# Design review: a minibinder against a Pseudomonas ParB/Sulfiredoxin domain-containing protein

Target sequence: MEHGYQIALRPICEVLQSEQVDPVNVTMLRESIIRAGHWLEPIIVERSQGIVMDGNHRFNAALQLGLKRVPCIQLDYTDPRVCVRHWQTGQAFEVARIFTTIARGEIFPYKTTRHAFDPALPVVAIPLEHLYA

Starting binder: MTALERLEAKTERNFREMLRKIERGAGQIPEQNADLSPRAVQKIIAGYAEYRAVMFLMDLYDDVREYRASQ

This is the structural model for those sequences.
């Protein structure tokens, strides 16, 4: 694979939501996933704690579907393939703030961070039936 | 540049990004599923295209609400 990313099926209970989501958007996304019958894009998580880097709406859709595992890419924030910036300003976002916020049991407001990945993230095509167990 | 012009420009960028992702997925899905029938592969690709369209609409809905709030 040219992208160099590794896909792992991670127990959903090990994944931590990092930002608020829009419930209408979660519903639309969940229905699209159901119609596709497959999980199509991995959730990107911080390796050690499972903090979502990209995919908070997909994470919520997976919870509503009752999935037991989700396809993930696991990265450390030191990985040169990921960077995080403030959503609105594009300025570098302090990674320590992510860990301290989640450690307090809090999550960020919707559209606080923007994670960018290079090379581009892969598509997966994992049947949903494989994710219930 | 006006707020409306910024919204239009962002929407155009997001739409082009959606198309690029669908094209990339249309290439990747057959390679990952070479042992499936062509019909089964095409169904997955169609599902991916719909999925990306939903993602685009989610972004557009958010952006329109932000635009209205700024007026």
């Amino acid at each position: 694979m040219e992208h160099g990313y590794q896909i792992a099926l991670r127990p959903i209970c090990e994944v931590l939501q990092s930002e608020q989501v829009d419930p209408v958007n979660v519903t639309m996304l969940r229905e699209s996933i159901i119609r596709a019958g497959h999980w199509l894009e991995p959730i990107i998580v911080e390796r050690s704690q499972g903090i979502v880097m990209d995919g908070n709406h997909r994470f919520n859709a997976a919870l509503q579907l009752g999935l037991k595992r989700v396809p993930c890419i696991q990265l450390d924030y030191t990985d040169p393939r990921v960077c995080v910036r403030h959503w609105q300003t594009g300025q570098a976002f302090e990674v320590a703030r992510i860990f301290t916020t989640i450690a307090r049991g809090e999550i960020f407001p919707y559209k606080t961070t923007r994670h960018a990945f290079d090379p581009a993230l892969p598509v997966v095509a994992i049947p949903l039936e494989h994710l219930y167990a | 540049m006006t707020a409306l012009e910024r919204l239009e420009a962002k929407t155009e960028r997001n739409f082009r990004e959606m198309l690029r992702k669908i094209e990339r997925g249309a290439g990747q899905i057959p390679e990952q599923n070479a042992d499936l029938s062509p019909r089964a592969v095409q169904k997955i690709i169609a599902g991916y295209a719909e999925y990306r369209a939903v993602m685009f609409l989610m972004d557009l809905y958010d952006d329109v609400r932000e635009y209205r709030a700024s007026q």

Every structure and effect on binding described here was predicted by computation, not measured.

## L57->E

Binder L57, on helix 2, had no steady contact with the target. With glutamate there, predicted binding was far weaker. E57 found no partner either, but the binder shifted, its I29 leaving target V123 for I7 and I126. The contacts did not explain the move.

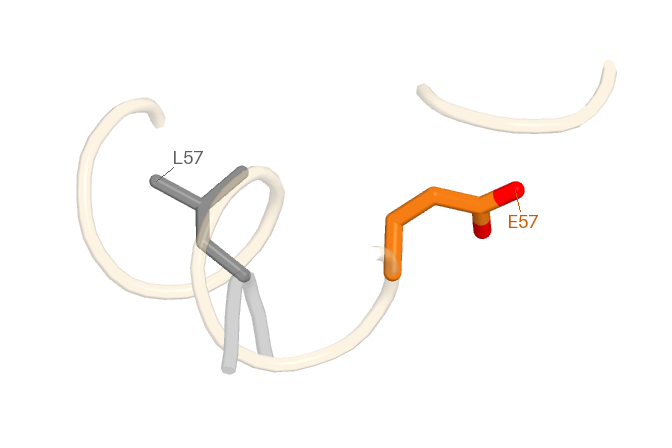
L57->E, with the old binder laid onto the new pose, the old side chain gray and the new orange; target residues, blue in close-ups, are too distant to appear. The close-ups each come from a single predicted structure, whose polar contacts are dashed; only those that persist from model to model count as bonds in the text.

## Y48->V

On helix 2, Y48 lay against target L40, E41 and V123 and hydrogen-bonded to E41. The modelled interaction became much weaker, and no reliable pose emerged. Valine probably lacked the reach to cover this patch, and it had no hydroxyl to offer.

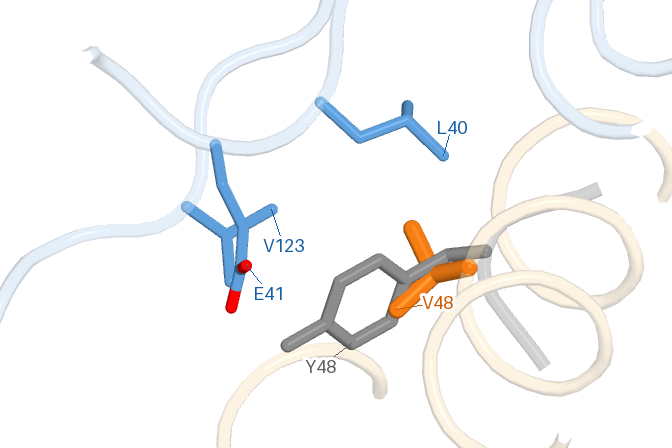
Y48->V beside target L40, E41 and V123.

## Y51->S, D63->E, R65->V and E66->K

Binder Y51 nestled among target L29, I33, L40 and E41, hydrogen-bonding to the last. Further along helix 2, D63 grazed target K111, while R65 and E66 formed salt bridges with target D22 and K111, respectively.

This design was far inferior by the score. S51 only brushed the target, and neither V65 nor K66 kept a bridge, although binder D59 picked up target K111. Losing the ring and the original charge pairs plausibly hurt, but their shares could not be separated.

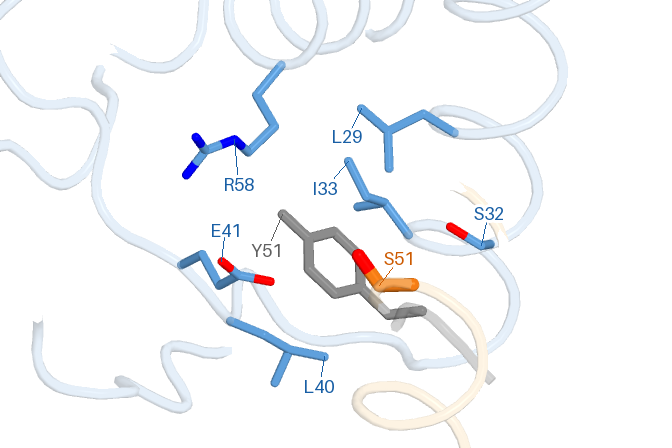
Y51->S among target L29, S32, I33, L40, E41 and R58.

## Q28->F, Q32->R, E50->D and D62->Q

From helix 1, Q28 and Q32 hydrogen-bonded to the backbone of target V123. On helix 2, E50 paired with target R35, and D62 engaged target N25, Y110 and K111. The design was expected to be a much weaker binder. It could not be placed confidently, perhaps because polar anchors all along the interface changed together.

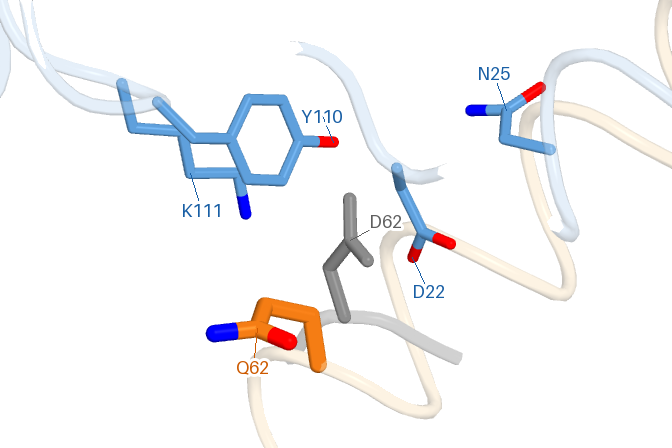
D62->Q with target D22, N25, Y110 and K111.

## D62->E

Although close to the like charge of target D22, binder D62 hydrogen-bonded to target N25 and Y110 and bridged to K111. Lengthening it made predicted binding weaker. E62 retained Y110 and K111 but lost N25, suggesting that the shorter acid fitted this polar cluster better.

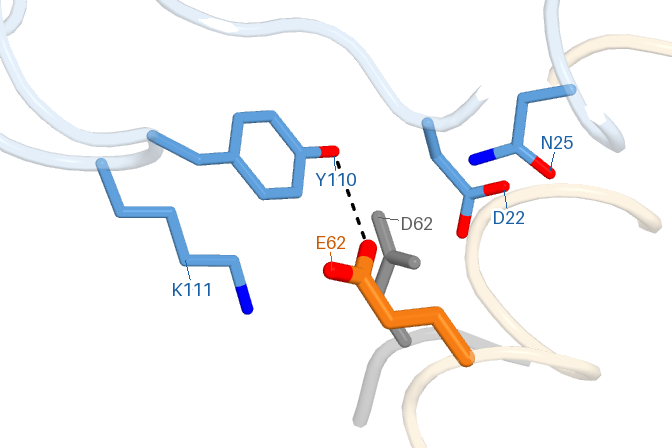
D62->E near target D22, N25, Y110 and K111.

## R52->G

Binder R52, in helix 2, leaned on target E41 and formed a salt bridge with it. The glycine design was far inferior by the score. G52 made no lasting contact, and binder K21 paired with E41 instead. Both the missing side chain and glycine's poor helix propensity may have contributed.

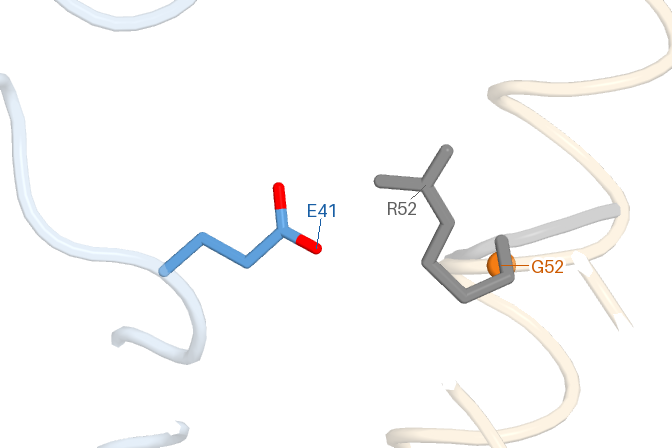
R52->G next to target E41.

## R24->F, Q28->Y, I29->T and N33->H

On helix 1, R24 skimmed target A120, while Q28 and I29 held the V123 region of that loop. Binder loop residue N33 lightly touched target A125. Predicted binding became much weaker, with no dependable pose. A disrupted grip on the target loop was a likely cause, though no mutation was isolated.

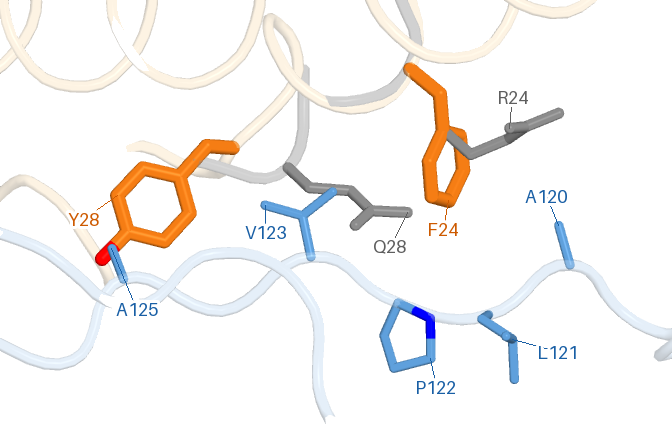
Q28->Y and R24->F along target A120, L121, P122, V123 and A125.

## E50->D

Binder E50 rested against target R35 in a salt bridge. With the shorter acid, the modelled interaction got stronger, and this design replaced the starting binder as the baseline. D50 kept the bridge and added a hydrogen bond to target S32, apparently placing its carboxylate within reach of both.

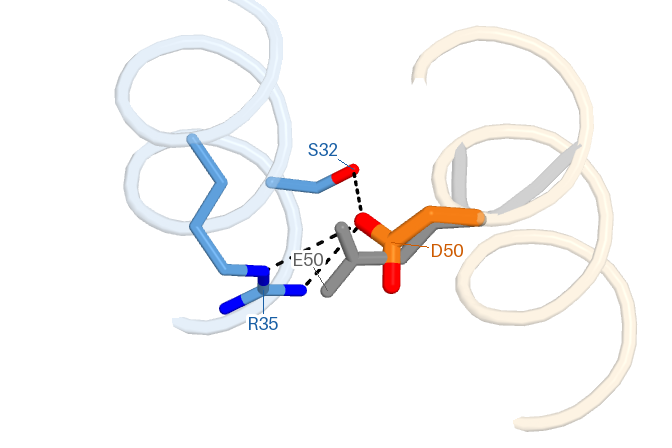
E50->D with target S32 and R35.

## Q28->W, D50->N, Y51->T and V54->F

Binder Q28 bonded to the target's V123 backbone, and D50 to target S32 and R35. Binder Y51 occupied the patch around target L29 and I33, and V54 met target M28 and S32. The result was expected to be a far weaker binder than the baseline. Its pose was uncertain; removing a charge and a ring while adding bulk elsewhere may have spoiled the fit.

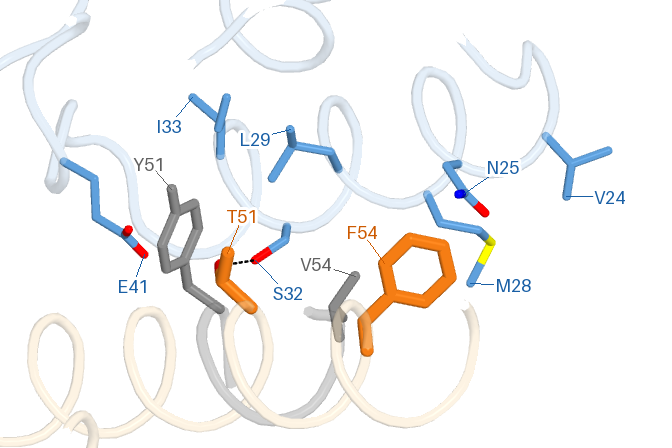
Y51->T and V54->F facing target V24, N25, M28, L29, S32, I33 and E41.

## R65->Y

Late in helix 2, R65 formed a salt bridge with target D22. Tyrosine left predicted binding much weaker. Y65 had no stable partner, and the binder moved, its R24 releasing target A120 and L121 while its Q28 and I29 settled against target I7. The bridge had probably helped fix the binder's position.

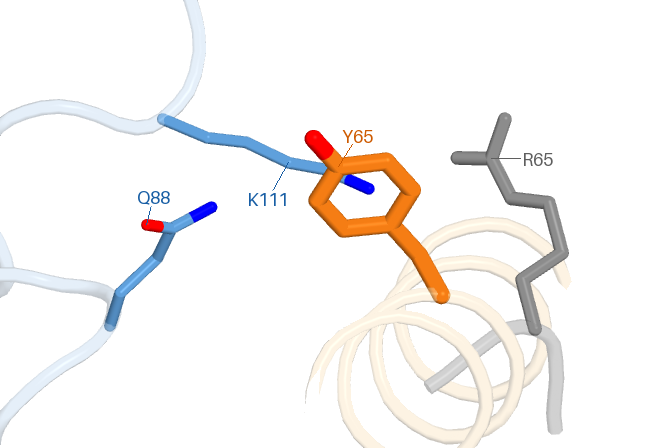
R65->Y with target Q88 and K111, the old binder laid onto the new pose.

## E31->R

Binder E31, on helix 1, made no persistent target contact. Reversing its charge left the modelled interaction about the same, and the baseline stood. Binder Q28 gained packing against target V123, but R31 itself stayed unengaged, which probably explained the tolerance.

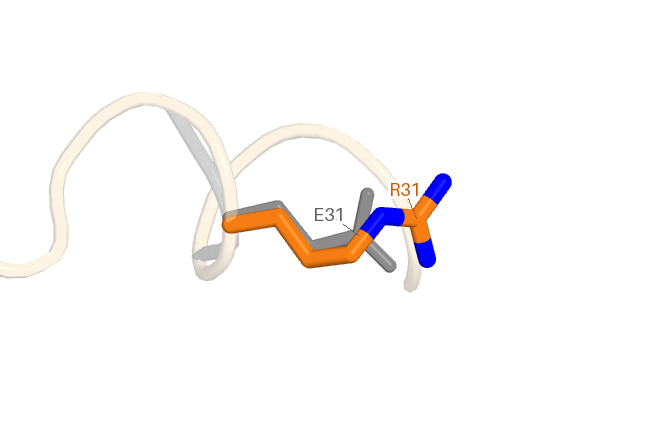
E31->R, with no target residue near enough to draw.

## K21->H, M55->K, L57->E and Y61->R

K21 on helix 1 had no steady partner. On helix 2, contacts were slight: M55 with target L29, L57 with target M28, and Y61 with target V24 and N25.

The design was superior by the score and became the baseline. R61 bridged to target D22, hydrogen-bonded to N25 and lay across V24 and M28. K55 met target L29 and paired with E41, despite target R58 nearby. E57 rested on target M28, H21 grazed target E41, and binder D50 lost its bond to S32.

Long side chains that combined packing with charge pairing plausibly helped, but no single mutation could take the credit. L57->E, so costly alone in the starting binder, was accommodated in this setting.

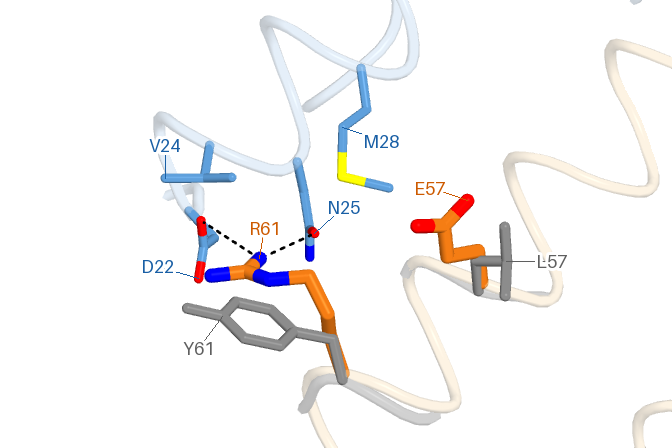
Y61->R and L57->E beside target D22, V24, N25 and M28.

## Q28->R, R52->Y, V54->I and E66->R

Binder Q28 bonded to target V123, R52 bridged to target E41, V54 sat against target M28 and S32, and E66 now only skimmed target K111. Predicted binding was far weaker. I54 and R66 kept similar contacts, but R28 lost the backbone bond and Y52 exchanged the bridge for a hydrogen bond and packing. Binder Q32 and Y48 also lost hydrogen bonds. These losses may have outweighed D50 regaining target S32.

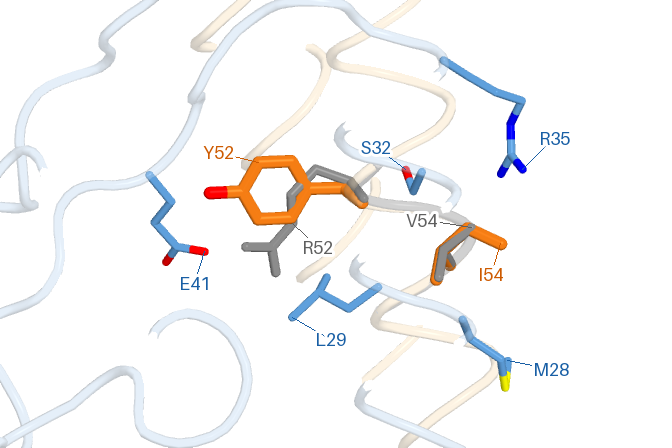
V54->I and R52->Y with target M28, L29, S32, R35 and E41.

## R52->E

Binder R52 still paired with target E41. The charge reversal was about level with the baseline by the score and was not kept. E52 faced a like charge, and binder Y48 lost its hold on E41. Binder K55, also a partner of that glutamate, may have made the arginine dispensable.

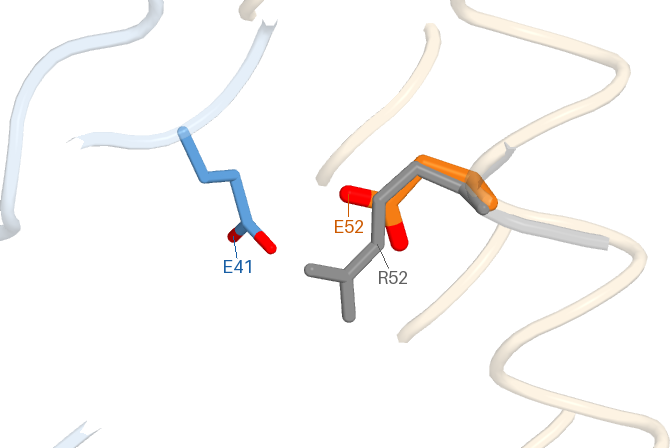
R52->E opposite target E41.

## I29->T, Q32->R, D50->N and V54->Q

Binder I29 and Q32 held target V123, D50 paired with target R35, and V54 contacted target M28 and S32. The modelled interaction got much weaker, leaving no trustworthy pose. Making hydrophobic contacts polar and neutralizing the acid could have been responsible, though individual effects remained unknown.

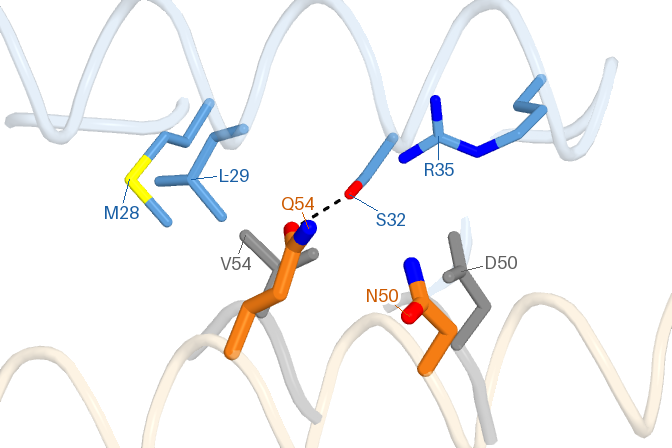
V54->Q and D50->N near target M28, L29, S32 and R35.

## R52->F

Phenylalanine replaced binder R52, a salt-bridge partner of target E41. Predicted binding was essentially unchanged, so the baseline remained. F52 and binder K55 packed against E41, while binder D50 regained its hydrogen bond and Q28 lost its own. Again, the arginine's charge seemed optional with K55 present.

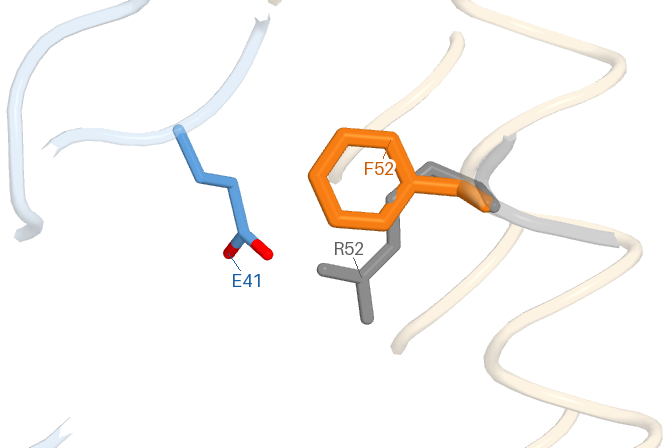
R52->F alongside target E41.

## The final design: K21->H, E50->D, M55->K, L57->E and Y61->R

The best design carried these five mutations, had a confidently modelled interface and was expected to be a far stronger binder than the start.

Final binder: MTALERLEAKTERNFREMLRHIERGAGQIPEQNADLSPRAVQKIIAGYADYRAVKFEMDLRDDVREYRASQ

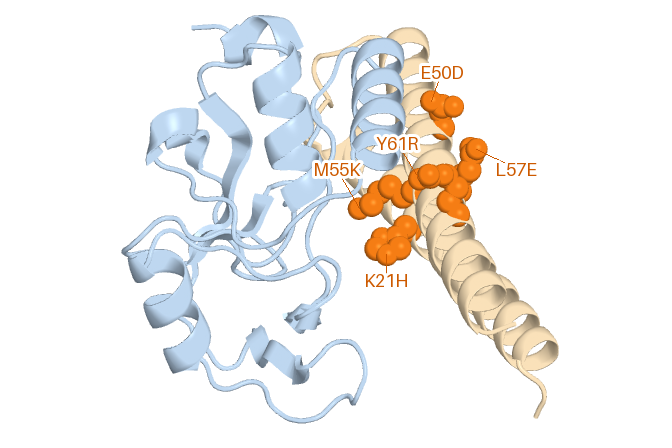
The final complex, with the target pale blue, the binder pale orange and side chains that differ from the start as orange spheres.

The predictions favored a helix 2 with aromatic side chains at its center: Y48 and Y51 together covered target L29, I33, L40 and V123 and offered hydroxyls to E41. Around them, the favored binder matched local charges, with D50 facing target R35, D62 facing target K111, and R65 facing target D22. Aspartate outperformed glutamate at both 50 and 62. Long basic residues at 55 and 61 also looked useful, as did hydrophobic I29 and V54 and the glutamines at 28 and 32 that bonded to the target loop's backbone, though all of these were changed only in combinations.

Binder position 31 tolerated a charge reversal, and position 52 accepted an acid or a phenyl ring once K55 was present. The predictions argued against shrinking the central tyrosines, replacing R65 or remodelling the loop-binding residues together and, at least in the starting binder, against glycine at 52 or a lone glutamate substitution at 57.